# Substitutions in a minibinder for type III pantothenate kinase

The target is type III pantothenate kinase from Methylibium petroleiphilum.

Target sequence: MTLLAIDIGNTRLKWALYPSAVPGSEPVAHGARFLETIDQLGEAEWAGLAPPPRHVLGCCVASDSVRHRVEEQLELWDVAPRWVVPGAAEAGVTNGYDHPMRLGSDRWVALIGARARVLAAGARRPVLVVMAGTAVTVDALDADGRFLGGLILPGHGIMLRALEAGTAGLRVPTGEVREFPTNTSDALTSGGNFAIAGAIERMHRHLQQRCGEPPLCIVTGGAGWKVVPALTIDHELIDTLIFDGLLTIAAQRG

Starting binder: MSELERIIADVSRLLDDPDLPPRGLRRAFFRALRARRAYGNANPALVAVFERSFARFHAMLRQ

None of these binders has been made or tested; every structure and outcome is computed.

## Round 1: p.Arg27Tyr + p.Phe54His

What's your call on this pair: keep, cut or indifferent?

Prediction: Cut; modelled binding worsens.

In the starting binder, Arg27 on helix 2 touches target Glu75 and forms a salt bridge with Asp78, while Phe54 on helix 3 grazes target Glu43. The variant cannot be placed reliably, and neither substitution can be blamed alone.

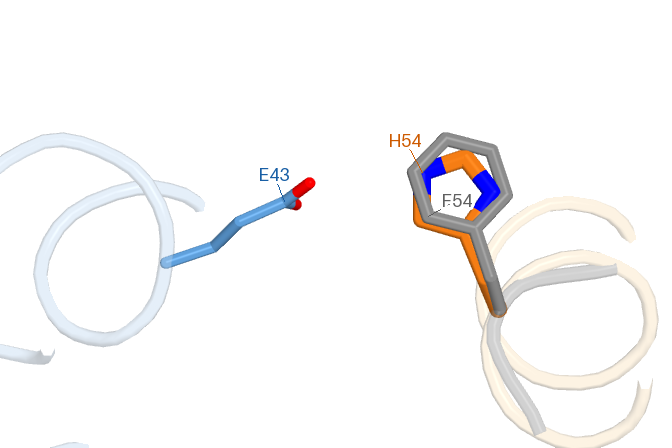
p.Phe54His near target Glu43, overlaid on the starting pose, with the old side chain gray, the new orange and target residues blue. Here and below, any dashes link polar atoms that lie close in one sampled model; the text counts only contacts that most of the models share.

## Round 2: p.Arg27His + p.Arg34Glu

With these substitutions, would the complex be more or less stable?

Prediction: Less stable, so the starting design remains the current lead.

Binder Arg34 rests against target Leu76 and hydrogen-bonds to its backbone. No dependable pose emerges for the variant, but trading two arginines for histidine and glutamate probably suits this acidic surface poorly.

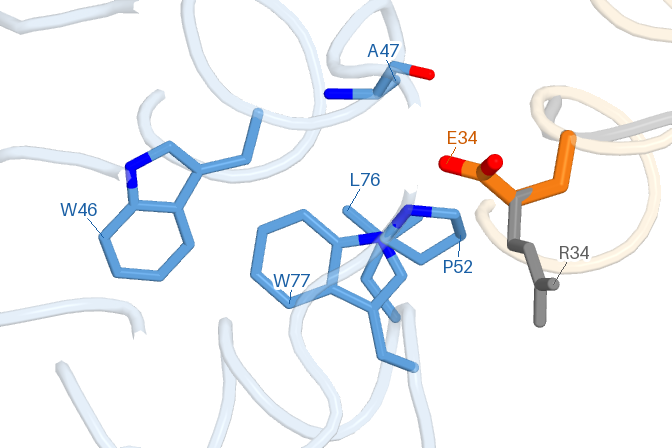
p.Arg34Glu overlaid on the starting pose, with target Trp46, Ala47, Pro52, Leu76 and Trp77.

## Round 3: p.Phe57Tyr

Will tyrosine here let the binder engage the target more strongly?

Prediction: Yes, far more strongly in the model. This becomes the current lead.

On binder helix 3, Phe57 makes no lasting target contact. Tyrosine hydrogen-bonds to target Gln73, so its added hydroxyl likely explains the gain, even as binder Arg23 stops packing against target Glu75.

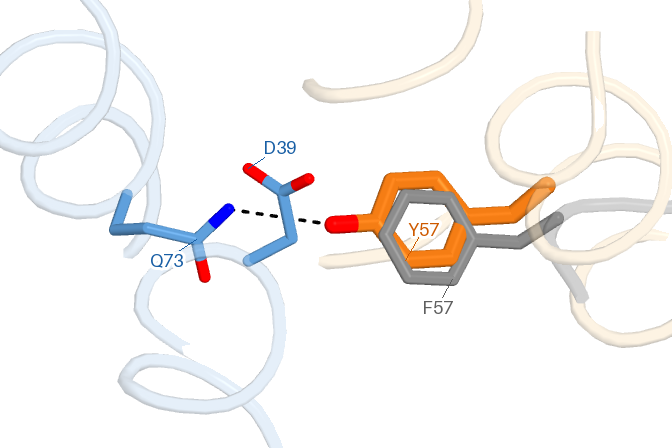
p.Phe57Tyr with target Asp39 and Gln73.

## Round 4: p.Phe54Arg

Would arginine here help or hurt the interaction?

Prediction: Help; the substitution joins the current lead.

Where binder Phe54 only brushes target Glu43, arginine lies against it and forms a salt bridge. The benefit could come from that pairing or simply from removing a greasy ring beside a charged group.

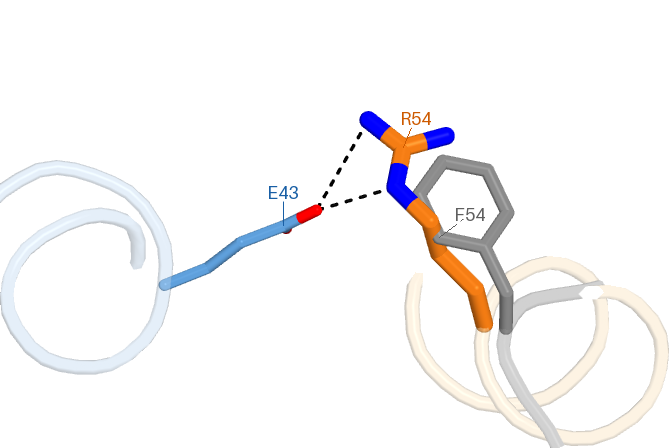
p.Phe54Arg with target Glu43.

## Round 5: p.Arg26Asn

Keep this substitution, cut it, or call it indifferent?

Prediction: Cut; computed binding worsens sharply.

Arg26, on binder helix 2, forms salt bridges with target Glu72 and Glu75. Asparagine still touches Glu72 and hydrogen-bonds to its backbone and to Glu75. Neutral bonds seem a poor replacement for positive charge here, despite new contacts from binder Arg23 and Phe30.

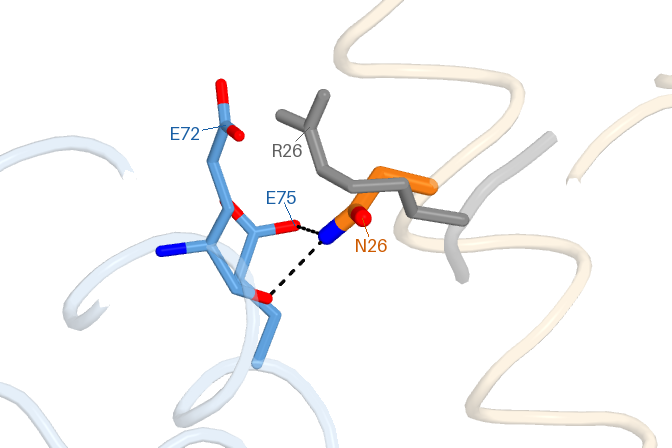
p.Arg26Asn with target Glu72 and Glu75.

## Round 6: p.Leu33Gln + p.Arg37Tyr

Would this pair make the complex more or less stable?

Prediction: Much less stable.

On binder helix 2, Leu33 sits against target Glu43 and Ala47, and Arg37 against target Ala47 and Gly48. Both replacements preserve those contacts, and glutamine adds a hydrogen bond to the Glu43 backbone, though binder Arg54 loses its packing on Glu43. Burying a polar amide may be costly, but the substitutions cannot be separated.

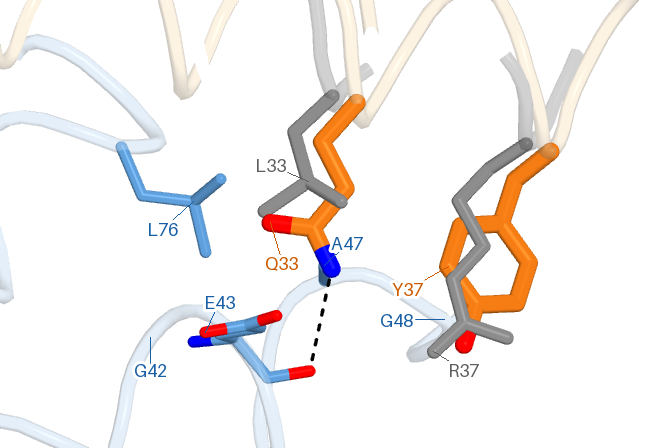
p.Leu33Gln + p.Arg37Tyr with target Gly42, Glu43, Ala47, Gly48 and Leu76.

## Round 7: p.Leu33Lys

Will lysine give the binder a stronger hold?

Prediction: No, a far weaker one is expected.

The binder shifts to another pose. Its Lys33 leaves leucine's place by target Glu43 and Ala47, instead touching Gln73 and hydrogen-bonding to the Glu72 backbone. The original site appears to prefer a nonpolar side chain, despite the surrounding acids.

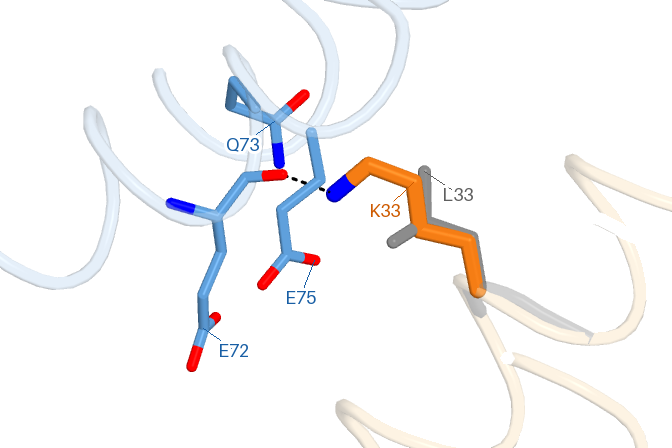
p.Leu33Lys with target Glu72, Gln73 and Glu75, the old binder overlaid on the new pose.

## Round 8: p.Phe29Lys + p.Arg37Ile

Do these substitutions help or hurt?

Prediction: They hurt a great deal.

On binder helix 2, Lys29 replaces phenylalanine's packing against target Glu43 with a salt bridge, and binder His58 loses its hydrogen bond to that glutamate. Binder Ile37 reaches target Ala47 but not Gly48. The lost ring may matter most, though this pair cannot establish that.

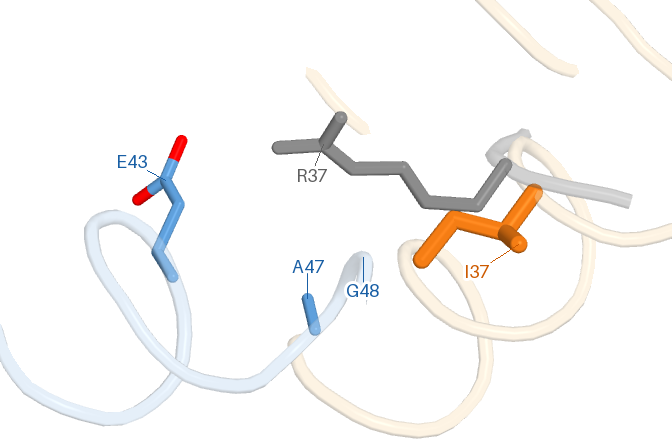
p.Arg37Ile with target Glu43, Ala47 and Gly48.

## Round 9: p.Arg54Ala

Your call on alanine: keep, cut or indifferent?

Prediction: Indifferent; modelled binding is about flat, and the current lead retains Arg54.

Alanine gives up the packing and salt bridge with target Glu43. Elsewhere, binder Arg26 gains packing against target Glu75, and binder Tyr57 loses a hydrogen bond to the target's Asp39 backbone. Round 4's gain therefore probably owes more to removing phenylalanine than to adding charge.

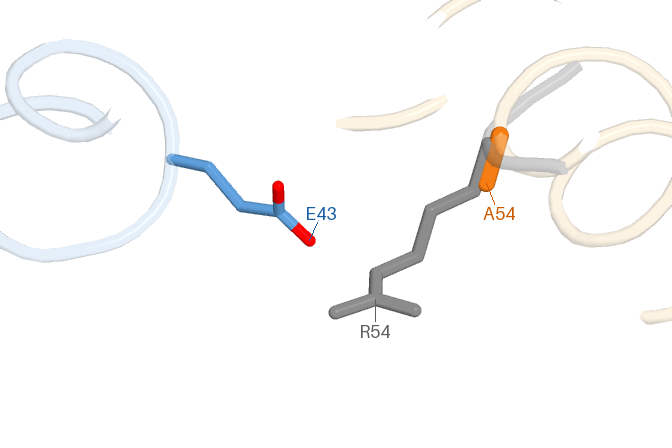
p.Arg54Ala with target Glu43.

## Round 10: p.Arg26Asn + p.Leu33Asn

If both asparagines go in, is the complex more or less stable?

Prediction: Far less stable.

The binder loses the arginine that pairs with target Glu72 and Glu75 and the leucine that covers Glu43 and Ala47. The variant's pose is too uncertain to interpret, but p.Arg26Asn is already damaging alone.

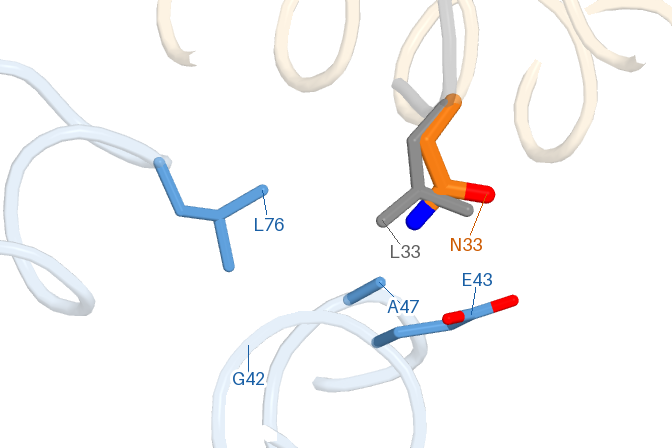
p.Leu33Asn overlaid on the earlier pose, with target Gly42, Glu43, Ala47 and Leu76.

## Round 11: p.Asp10Glu + p.Arg37Val

Will this pair let the binder engage more strongly?

Prediction: Yes, more strongly in the model. Both enter the current lead.

Position 10, on binder helix 1, has no stable target contact either way. Binder Val37 keeps touching target Ala47 but not Gly48, and binder Arg27 loses its salt bridge to target Asp78. These contacts do not explain the gain, and neither substitution can claim it alone.

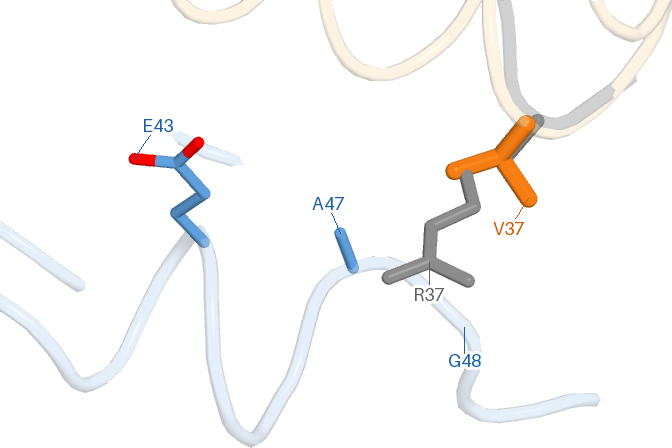
p.Arg37Val with target Glu43, Ala47 and Gly48.

## Round 12: p.Phe30Val

Would valine here help or hurt the interaction?

Prediction: Hurt, severely.

Phe30, on binder helix 2, lies across target Gln73, Glu75 and Leu76. With valine, no convincing pose is found. A small branched side chain probably cannot cover the same surface as the ring.

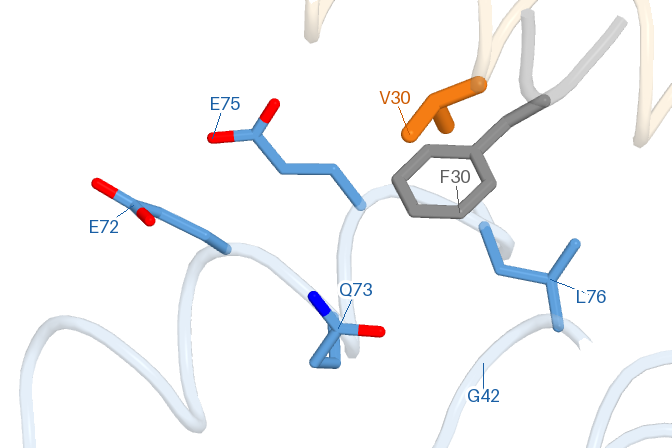
p.Phe30Val with target Gly42, Glu72, Gln73, Glu75 and Leu76.

## Round 13: p.Phe30Ile

And isoleucine: keep, cut or indifferent?

Prediction: Cut; computed binding falls steeply.

Binder Ile30 touches the same target residues as phenylalanine, but its neighbours rearrange. Binder Arg26 loses its packing against target Glu72 and its salt bridge to Glu75, while binder Arg23, Arg27 and Leu33 gain contacts. The flat ring's shape seems to matter beyond its hydrophobicity.

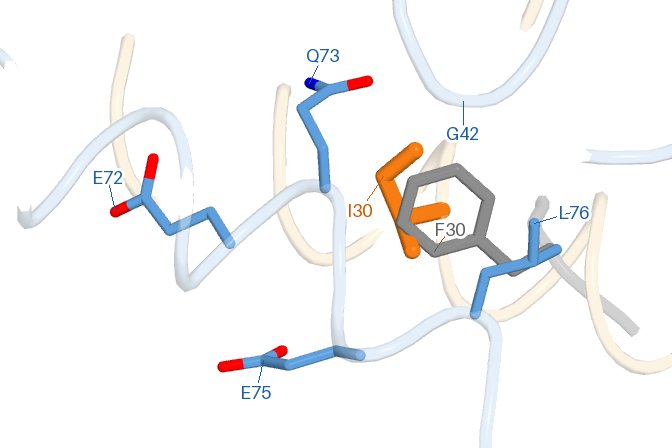
p.Phe30Ile with target Gly42, Glu72, Gln73, Glu75 and Leu76.

## Round 14: p.Arg54His + p.Tyr57Thr

Would the complex be more or less stable with this pair?

Prediction: Less stable.

Binder His54 replaces the salt bridge to target Glu43 with a hydrogen bond, while binder His58 loses its own bond there. Threonine lacks tyrosine's bond to target Gln73. Since position 54 tolerates alanine, losing tyrosine's reach is the likelier cause, though it is not isolated.

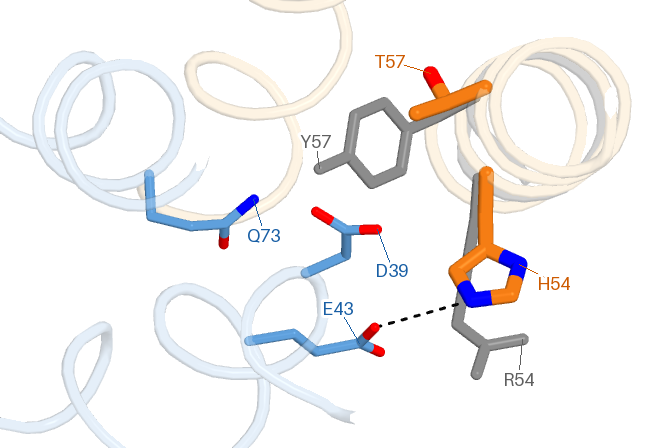
p.Arg54His + p.Tyr57Thr with target Asp39, Glu43 and Gln73.

## Round 15: p.Arg23Ile + p.Leu61Val

Will these substitutions strengthen the binder's hold?

Prediction: No, it is expected to weaken greatly.

On binder helix 2, Ile23 forfeits arginine's salt bridge to target Glu75. On helix 3, Val61 touches target Asp39 as leucine does, and binder Leu33 gains contact with target Leu76. Lost charge may contribute, as may placing beta-branched residues in helices.

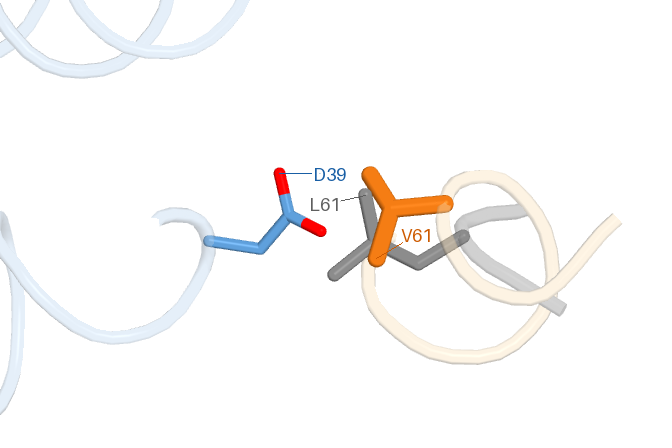
p.Leu61Val with target Asp39.

## Round 16: p.Leu33Phe

Does phenylalanine here help or hurt?

Prediction: It hurts badly.

The ring still meets target Glu43 and Ala47, but binder Phe30, Val37 and Arg54 lose their packing against target Glu75, Ala47 and Glu43, respectively. Extra bulk plausibly pushes these neighbours away, suggesting that this site selects for size as well as nonpolar character.

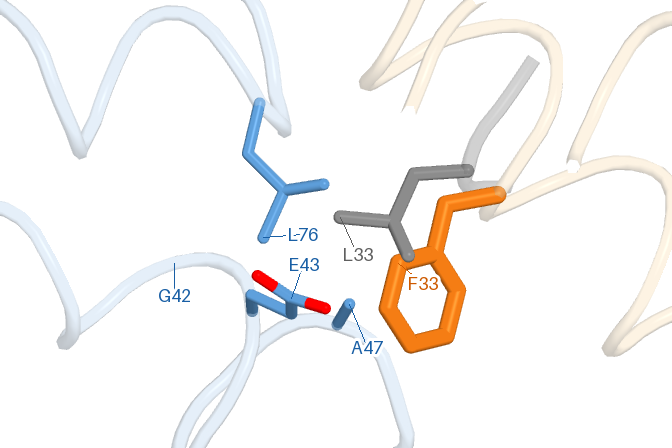
p.Leu33Phe with target Gly42, Glu43, Ala47 and Leu76.

## Round 17: p.Ile8Leu + p.Arg54Gln

How would you call this pair: keep, cut or indifferent?

Prediction: Indifferent; modelled binding hardly moves, and the current lead stands.

Position 8, on binder helix 1, makes no persistent target contact with either side chain. Binder Gln54 hydrogen-bonds to target Glu43 in place of the salt bridge, again suggesting that charge is optional there.

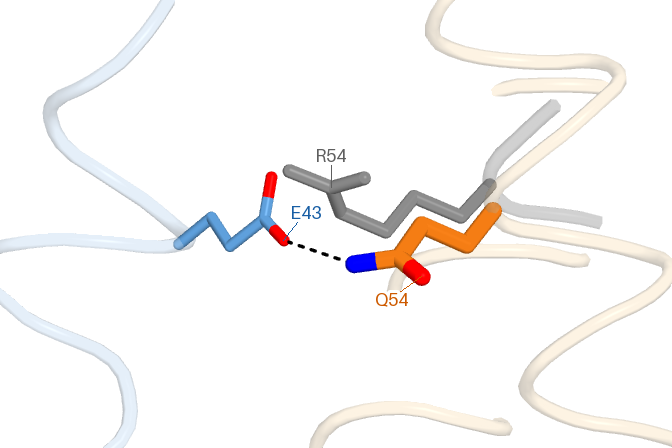
p.Arg54Gln with target Glu43.

## What this target wants from a binder

The best design overall carries p.Asp10Glu + p.Arg37Val + p.Phe54Arg + p.Phe57Tyr. It is predicted to bind far better than the start, with a confidently modelled interface.

Final binder: MSELERIIAEVSRLLDDPDLPPRGLRRAFFRALRARVAYGNANPALVAVFERSRARYHAMLRQ

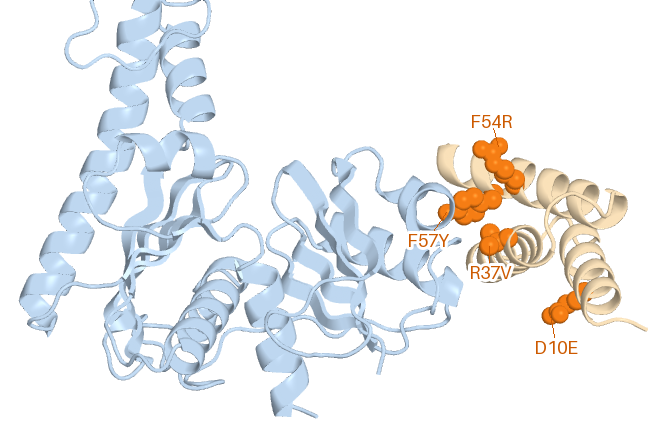
The final complex, with the target pale blue, the binder pale orange and side chains that differ from the start as orange spheres.

On binder helix 2, the predictions favor a closely fitted nonpolar centre: an aromatic Phe30 against target Gln73, Glu75 and Leu76, and a medium-sized Leu33 against target Glu43 and Ala47. Beside these, they favor a positive Arg26 paired with target Glu72 and Glu75. Binder Arg23, Phe29 and Arg34 also look worth retaining, and valine is accepted at 37, although that evidence comes only from paired substitutions.

On binder helix 3, the predictions favor Tyr57, whose hydroxyl can reach target Gln73. Binder His58 and Leu61 add contacts with target Glu43 and Asp39. Position 54 is permissive, with arginine, alanine and glutamine faring similarly and phenylalanine worse.

The changes to avoid, by these predictions, are replacing the binder's ring at 30 with a branched side chain, putting charge or extra bulk at 33, and exchanging Arg26 for a short neutral residue, even when the replacement keeps contacts or adds hydrogen bonds.